# Tuning a minibinder against a Chitinophaga DUF306 protein

The target is a DUF306 domain-containing protein from Chitinophaga.

Target sequence: MFIRLTALAMVLLANTCNQKAVKQDIASIQSKRWALTTMNGAKQEKSPIWMEFDPATHRFNGNGGCNKVSGEYQLEGSEITFGKVISTRMACIDPQGNERESAFLRMLSDRTYTVKFEDQLLQFRDSGRVAMSFTGFKKVASAK

Starting binder: DKEEIYVEKIGILEEMKSRALRRLSYYRRNGGGSPEEIRRLEREIRRAQKLWHYYFDKLLKEQQ

Structure prediction before any mutation:
Amino acid sequence: MFIRLTALAMVLLANTCNQKAVKQDIASIQSKRWALTTMNGAKQEKSPIWMEFDPATHRFNGNGGCNKVSGEYQLEGSEITFGKVISTRMACIDPQGNERESAFLRMLSDRTYTVKFEDQLLQFRDSGRVAMSFTGFKKVASAK
Amino acid sequence: DKEEIYVEKIGILEEMKSRALRRLSYYRRNGGGSPEEIRRLEREIRRAQKLWHYYFDKLLKEQQ
Repeated sequence: MFIRLTALAMVLLANTCNQKAVKQDIASIQSKRWALTTMNGAKQEKSPIWMEFDPATHRFNGNGGCNKVSGEYQLEGSEITFGKVISTRMACIDPQGNERESAFLRMLSDRTYTVKFEDQLLQFRDSGRVAMSFTGFKKVASAK
Repeated sequence: DKEEIYVEKIGILEEMKSRALRRLSYYRRNGGGSPEEIRRLEREIRRAQKLWHYYFDKLLKEQQ
């Protein structure tokens, strides 16, 4: 009877590496500001839409183009789930901005996505399709 | 250290835009503000957004 200690060690090593990779992905999401680059397959050129994720409060904050936005999020493994989204209520100076902001808020409120990193983009996927993608950069250290 | 400079510029421009939008929103709700002041606020918002895009493009190029 051969008991293969190498098989058990391989299972333990693979599990540890997988958990470390998931942990680093979560930390990366929570450490940067994420600027929206695509939404429903459309490039978001000149869009000032962004999100940040606070690990301490489990809340995100951001901007939908004109209004500050915030809400609750849960990030477990490779899934992110959003609660209700709250925003200020200023009109943009252009109609396209209003439409873009409204679409962005609808794609967040009460939605769940699979999270994937590809080519330094953060992707929120729905049923294998990229619903939104973001490019990350350093958070601004704001005293406020 | 180019990345830190661009991120800082973006933050300043976002705050400038937010302040101008809040003032413009106040005038839309309550009246007041001369046509000249309203036009000035709109120009400020457009300029801030143009500069934001400029520094955002710079930031993206630094990440390539």

Every structure and outcome here is a computed prediction, unconfirmed by experiment.

## The middle of both helices

The first variant changes the binder's E to A at position 3, L to N at position 21 and L to Y at position 60. Computed against the starting design, it is strongly negative for binding. No reliable complex emerges. L21, on helix 1, originally rests on the target's C66 and M90, a greasy patch that probably suits polar asparagine poorly. The starting design remains the template, meaning the best design so far.

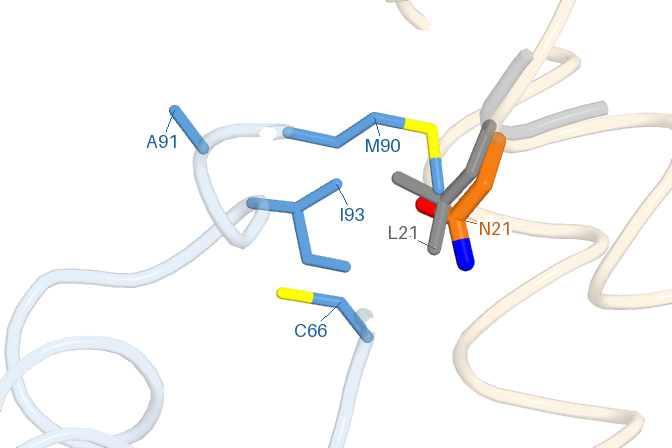
L to N at position 21, old side chain gray and new one orange, with the target's C66, M90, A91 and I93 in blue. In every panel, a dashed line is a polar contact in that particular model; the text counts only contacts that most of the models share.

Changing S to N at position 25, P to E at position 35 and H to F at position 53 greatly improves predicted binding. N25 still touches the target's M90 and adds a hydrogen bond to its A91 backbone, which binder R28 gives up. On helix 2, F53 extends histidine's contact with target K46 to S47 and P48. Either gain could matter, while position 35 stays off the interface. This becomes the template.

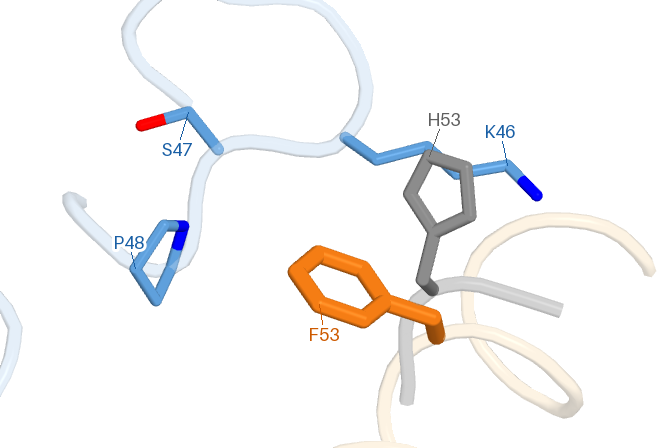
H to F at position 53, beside the target's K46, S47 and P48.

Next come E to H at position 15, R to K at position 28 and L to Y at position 60. Predicted verdict: neutral, so the template stays. All three original side chains only graze the target. Y60 settles against target T135, while binder E14 loses its hydrogen bond to target W50.

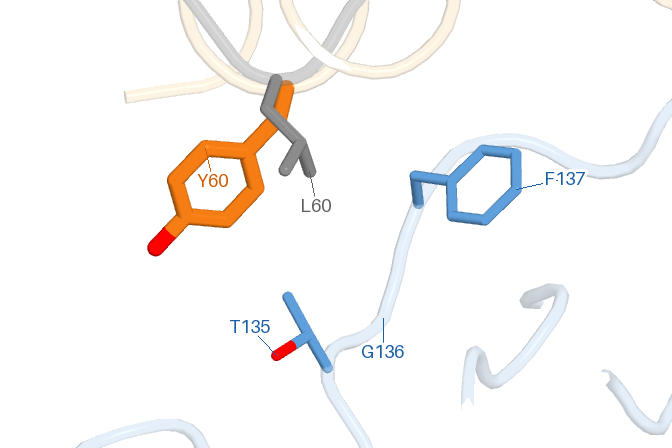
L to Y at position 60, with the target's T135, G136 and F137.

## Helix 1 and the target's loops

With S to W at position 18, N to Y at position 25 and Q to S at position 63, modeling suggests that the binder loses affinity. W18 lies across the target's K68, T88 and M90, but hydrogen bonds to the target's A91, G136 and W50 disappear. Added bulk seems a poor trade for well-placed polar groups.

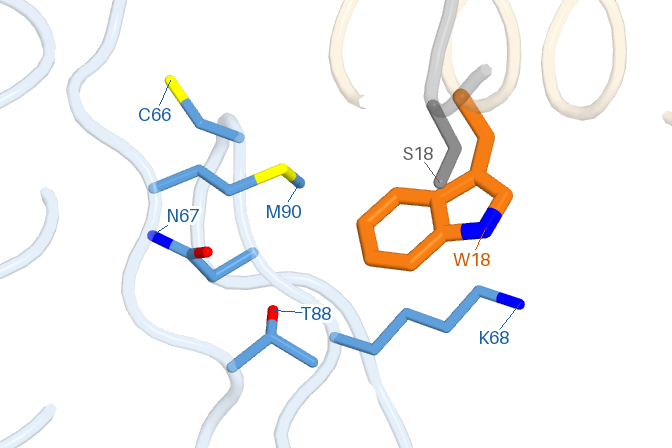
S to W at position 18, near the target's K68, T88 and M90.

Within the binder, changing E to S at position 3, E to L at position 15 and R to Q at position 22 leaves predicted affinity about the same. Q22 keeps arginine's contact with target M90 and removes a positive charge near target K68. That relief brings no evident net benefit, and the template stands.

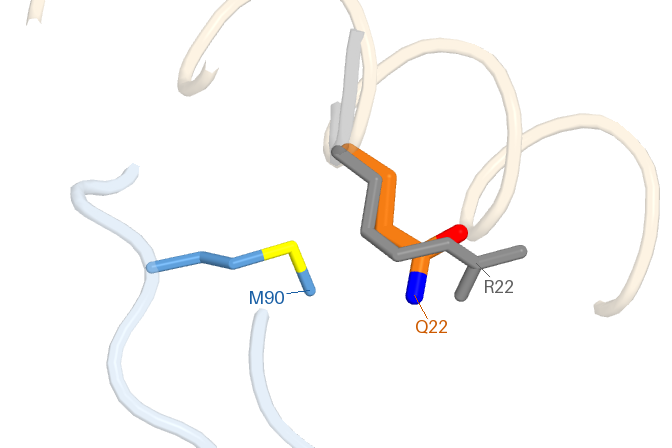
R to Q at position 22, beside the target's M90.

If E to K at position 3, L to I at position 21 and L to R at position 24 go ahead, the template is expected to remain the far better binder. The variant cannot be placed reliably. Isoleucine branches closer to the backbone than leucine and may fit the target's C66 and M90 badly, though either new positive charge could also contribute.

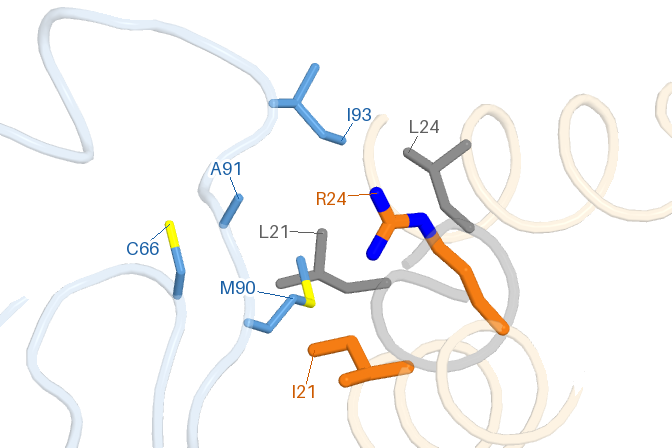
L to I at position 21 and L to R at position 24, with the target's C66, M90 and I93.

The next variant carries E to W at position 3, E to D at position 15 and K to R at position 17. Computed against the template, it is negative for binding. W3 gains contact with target K138, but R17 leans on target P48 in place of lysine's hydrogen bond to the target's G65 backbone. Losing that bond is a plausible cost.

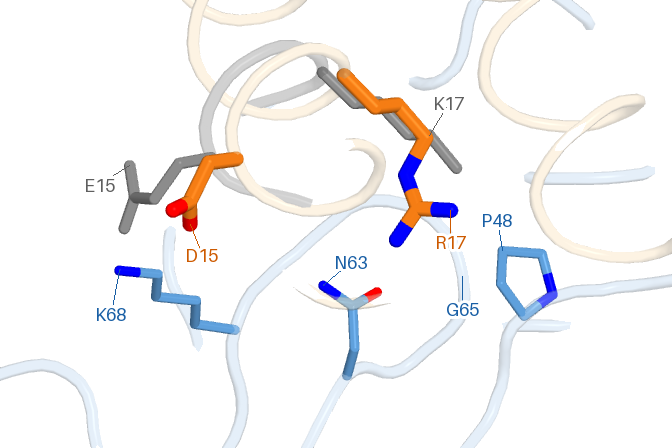
K to R at position 17 and E to D at position 15, with the target's P48, G65 and K68.

## Around the target's K46 and W50

Changing E to I at position 3, R to K at position 28 and F to H at position 53 weakens predicted binding. Histidine hydrogen-bonds to the target's K46 backbone but lets go of its P48. Since the other two positions hardly engage the target, the likely lesson is that a nonpolar ring against proline is worth more than this polar bond.

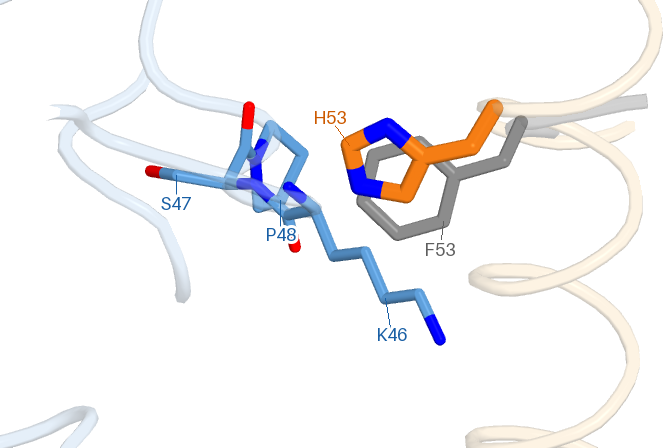
F to H at position 53, beside the target's K46, S47 and P48.

Now take V to I at position 7, E to M at position 14 and I to H at position 45. Predicted verdict: a large loss. I7 broadens its contact to the target's F137 and K138. M14, however, only rests on target W50, without glutamate's hydrogen bond to that ring or its salt bridge to target R33, probably the main damage. H45 still meets target I93, while binder R46 slips off it.

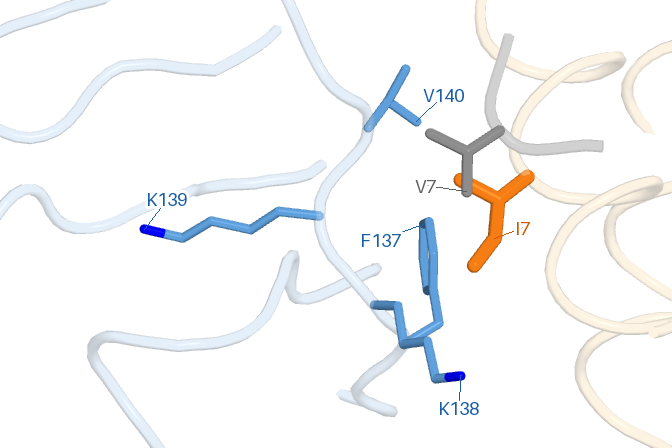
V to I at position 7, with the target's F137, K138 and V140.

With E to K at position 14, R to Y at position 46 and F to N at position 53, modeling suggests a steep drop in affinity. There is no trustworthy bound structure to inspect. Judging from the template, K14 would face the like charge of target R33, and N53 would cover less of the target's K46 loop.

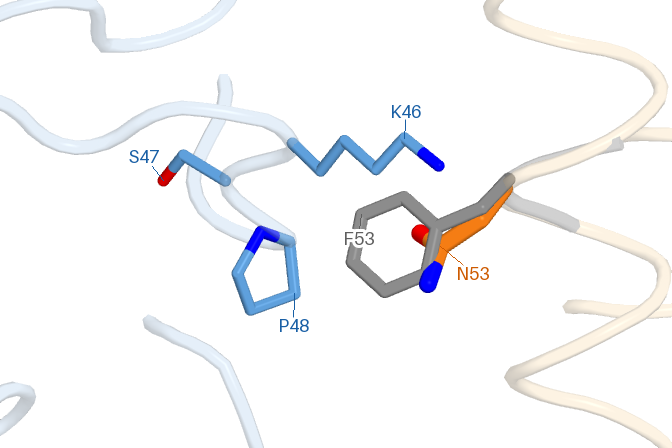
F to N at position 53, overlaid on the template's pose beside the target's K46, S47 and P48.

## The target's F137 strand and M90 patch

Within the binder, changing R to K at position 28, N to F at position 30 and F to L at position 56 increases predicted affinity. Neither K28 nor F30 holds a steady contact. L56 keeps target F137 and releases target A35, while binder V7, W52 and L60 gain contact with the target's K138, W50 and F137, respectively. The smaller leucine may let its neighbors settle in, though its effect is not isolated. This becomes the template.

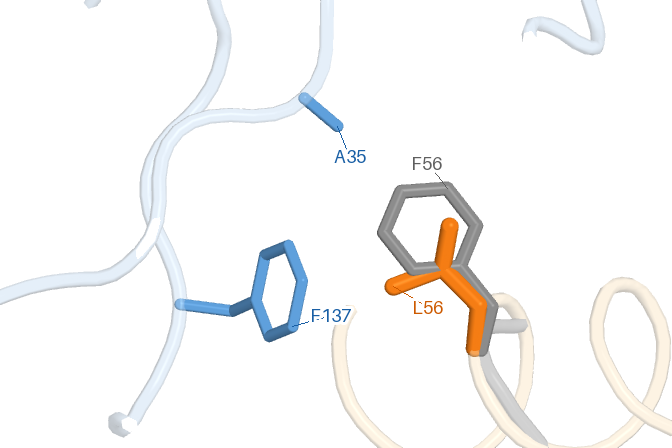
F to L at position 56, with the target's A35 and F137.

If K to Q at position 17, L to Q at position 59 and Q to M at position 63 go ahead, the template is expected to be roughly matched. Q17 preserves the bond to target G65, and Q59 still lies on target F137. M63 trades backbone bonds to the target's G136 and K138 for contact with its Q120, and new packing elsewhere may compensate. The template stays.

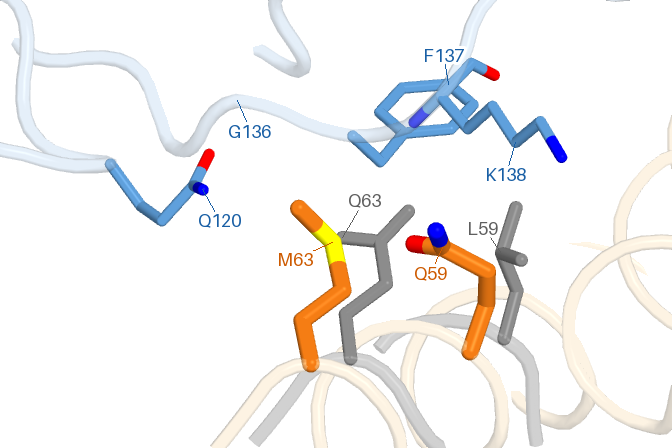
Q to M at position 63 and L to Q at position 59, with the target's Q120, G136, F137 and K138.

Another variant combines L to K at position 21, L to Q at position 24 and W to M at position 52. Computed against the template, it is strongly negative for binding. No convincing complex forms. Lysine would bring a charge onto the target's C66 and M90, and methionine removes the broad ring lying on its P48 and W50. Either could be responsible.

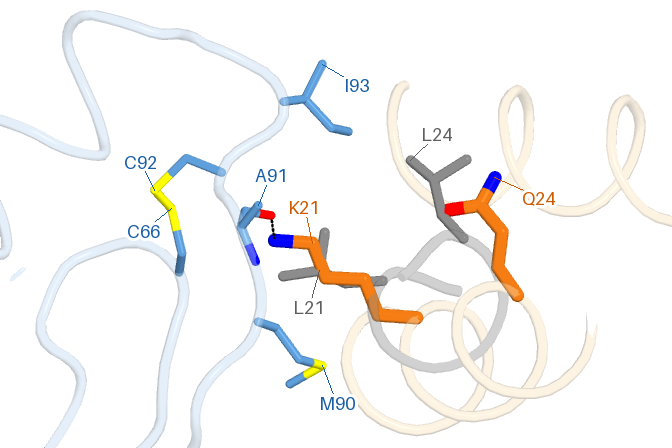
L to K at position 21 and L to Q at position 24, with the target's C66, M90 and I93.

## The binder's N-terminus and the target's P48 loop

Changing E to I at position 3, E to D at position 4 and Q to D at position 49 improves predicted binding. Both glutamates only brush target K138, whereas I3 packs against that lysine and D4 pairs with its charge. D49 meets target P48, and binder F53 reaches target E45. These gains appear to outweigh contacts lost by binder W52, L60 and Q63. This becomes the template.

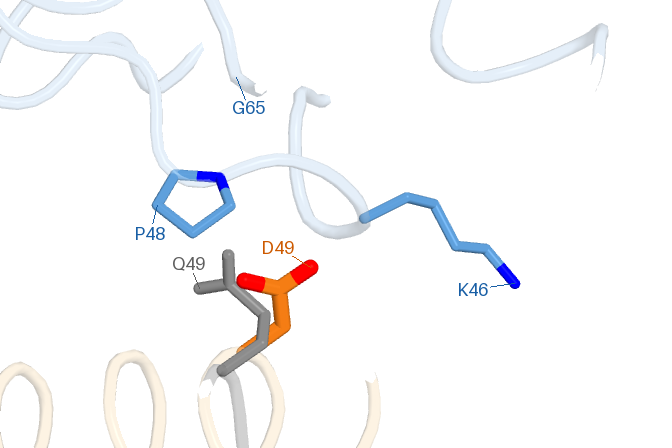
Q to D at position 49, with the target's K46, P48 and G65.

Next are V to I at position 7, E to D at position 14 and F to I at position 53. Predicted verdict: a large loss. D14 keeps the salt bridge to target R33 but no longer reaches target W50. I53 touches only target K46, where phenylalanine spans E45 through P48. Both replacements seem too short, and extra contact from I7 does not rescue them.

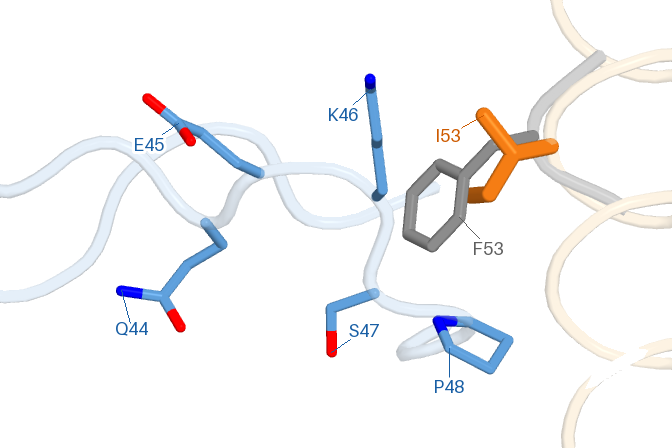
F to I at position 53, along the target's Q44 to P48.

With I to E at position 3, V to Y at position 7 and F to I at position 53, modeling suggests that the binder loses much of its affinity. I53 again holds only target K46. Position 7 shifts from the target's V140 to its F137, and positions 3 and 4 both release target K138. Even with binder E14 intact, the design apparently cannot absorb these losses.

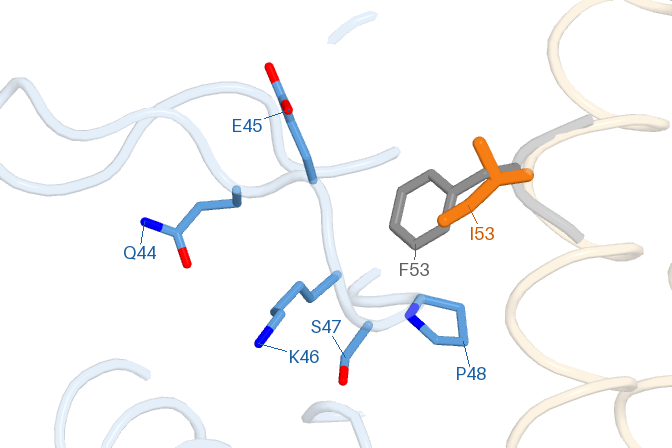
F to I at position 53, with the target's E45, K46, S47 and P48.

Within the binder, changing E to D at position 14, N to H at position 25 and F to K at position 53 sharply decreases predicted affinity. With no dependable complex, contacts cannot identify the cause. The mutations plausibly disturb the hold on the target's W50, A91 and P48 all at once.

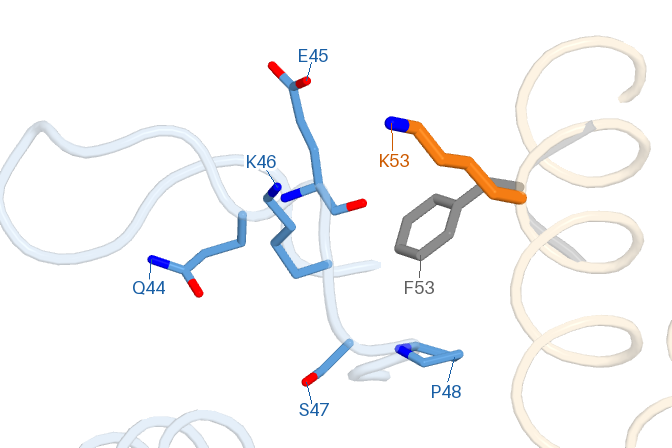
F to K at position 53, overlaid on the template's pose along the target's Q44 to P48.

## The whole interface

The best design is the template that introduces I3, D4 and D49, and it also inherits N25, K28, F30, E35, F53 and L56. It is predicted to bind far better than the start, with a confidently modeled interface.

Final binder: DKIDIYVEKIGILEEMKSRALRRLNYYKRFGGGSEEEIRRLEREIRRADKLWFYYLDKLLKEQQ

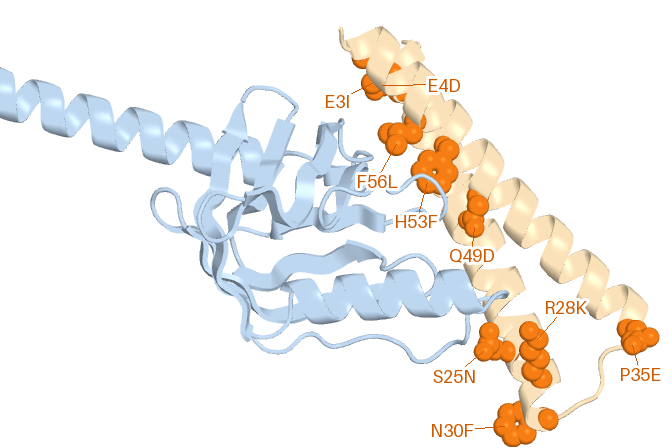
The final complex, target pale blue and binder pale orange, with side chains that differ from the start as orange spheres.

Because the mutations come in groups, each position's role is an inference. On helix 1, the predictions favor glutamate at position 14, charged to pair with target R33 and long enough to reach target W50. They favor leucine at 21 against the target's C66 and M90, with hydrogen-bond donors on either side: lysine or glutamine at 17 for the target's G65 backbone, and asparagine at 25 for its A91 backbone. Isoleucine at 3 and aspartate at 4 suit the greasy stem and charged tip of target K138.

On helix 2, they favor phenylalanine at 53 across the target's E45 to P48 loop, with binder W52 alongside, and leucine at 56 on target F137. Binder positions 15, 22, 28 and 59 look more forgiving.

The predictions argue against shortening, neutralizing or reversing the charge of binder E14, replacing L21 even with isoleucine, and putting a smaller or polar side chain at 53. Extra packing at the edges does not appear to make up for weakening these central positions.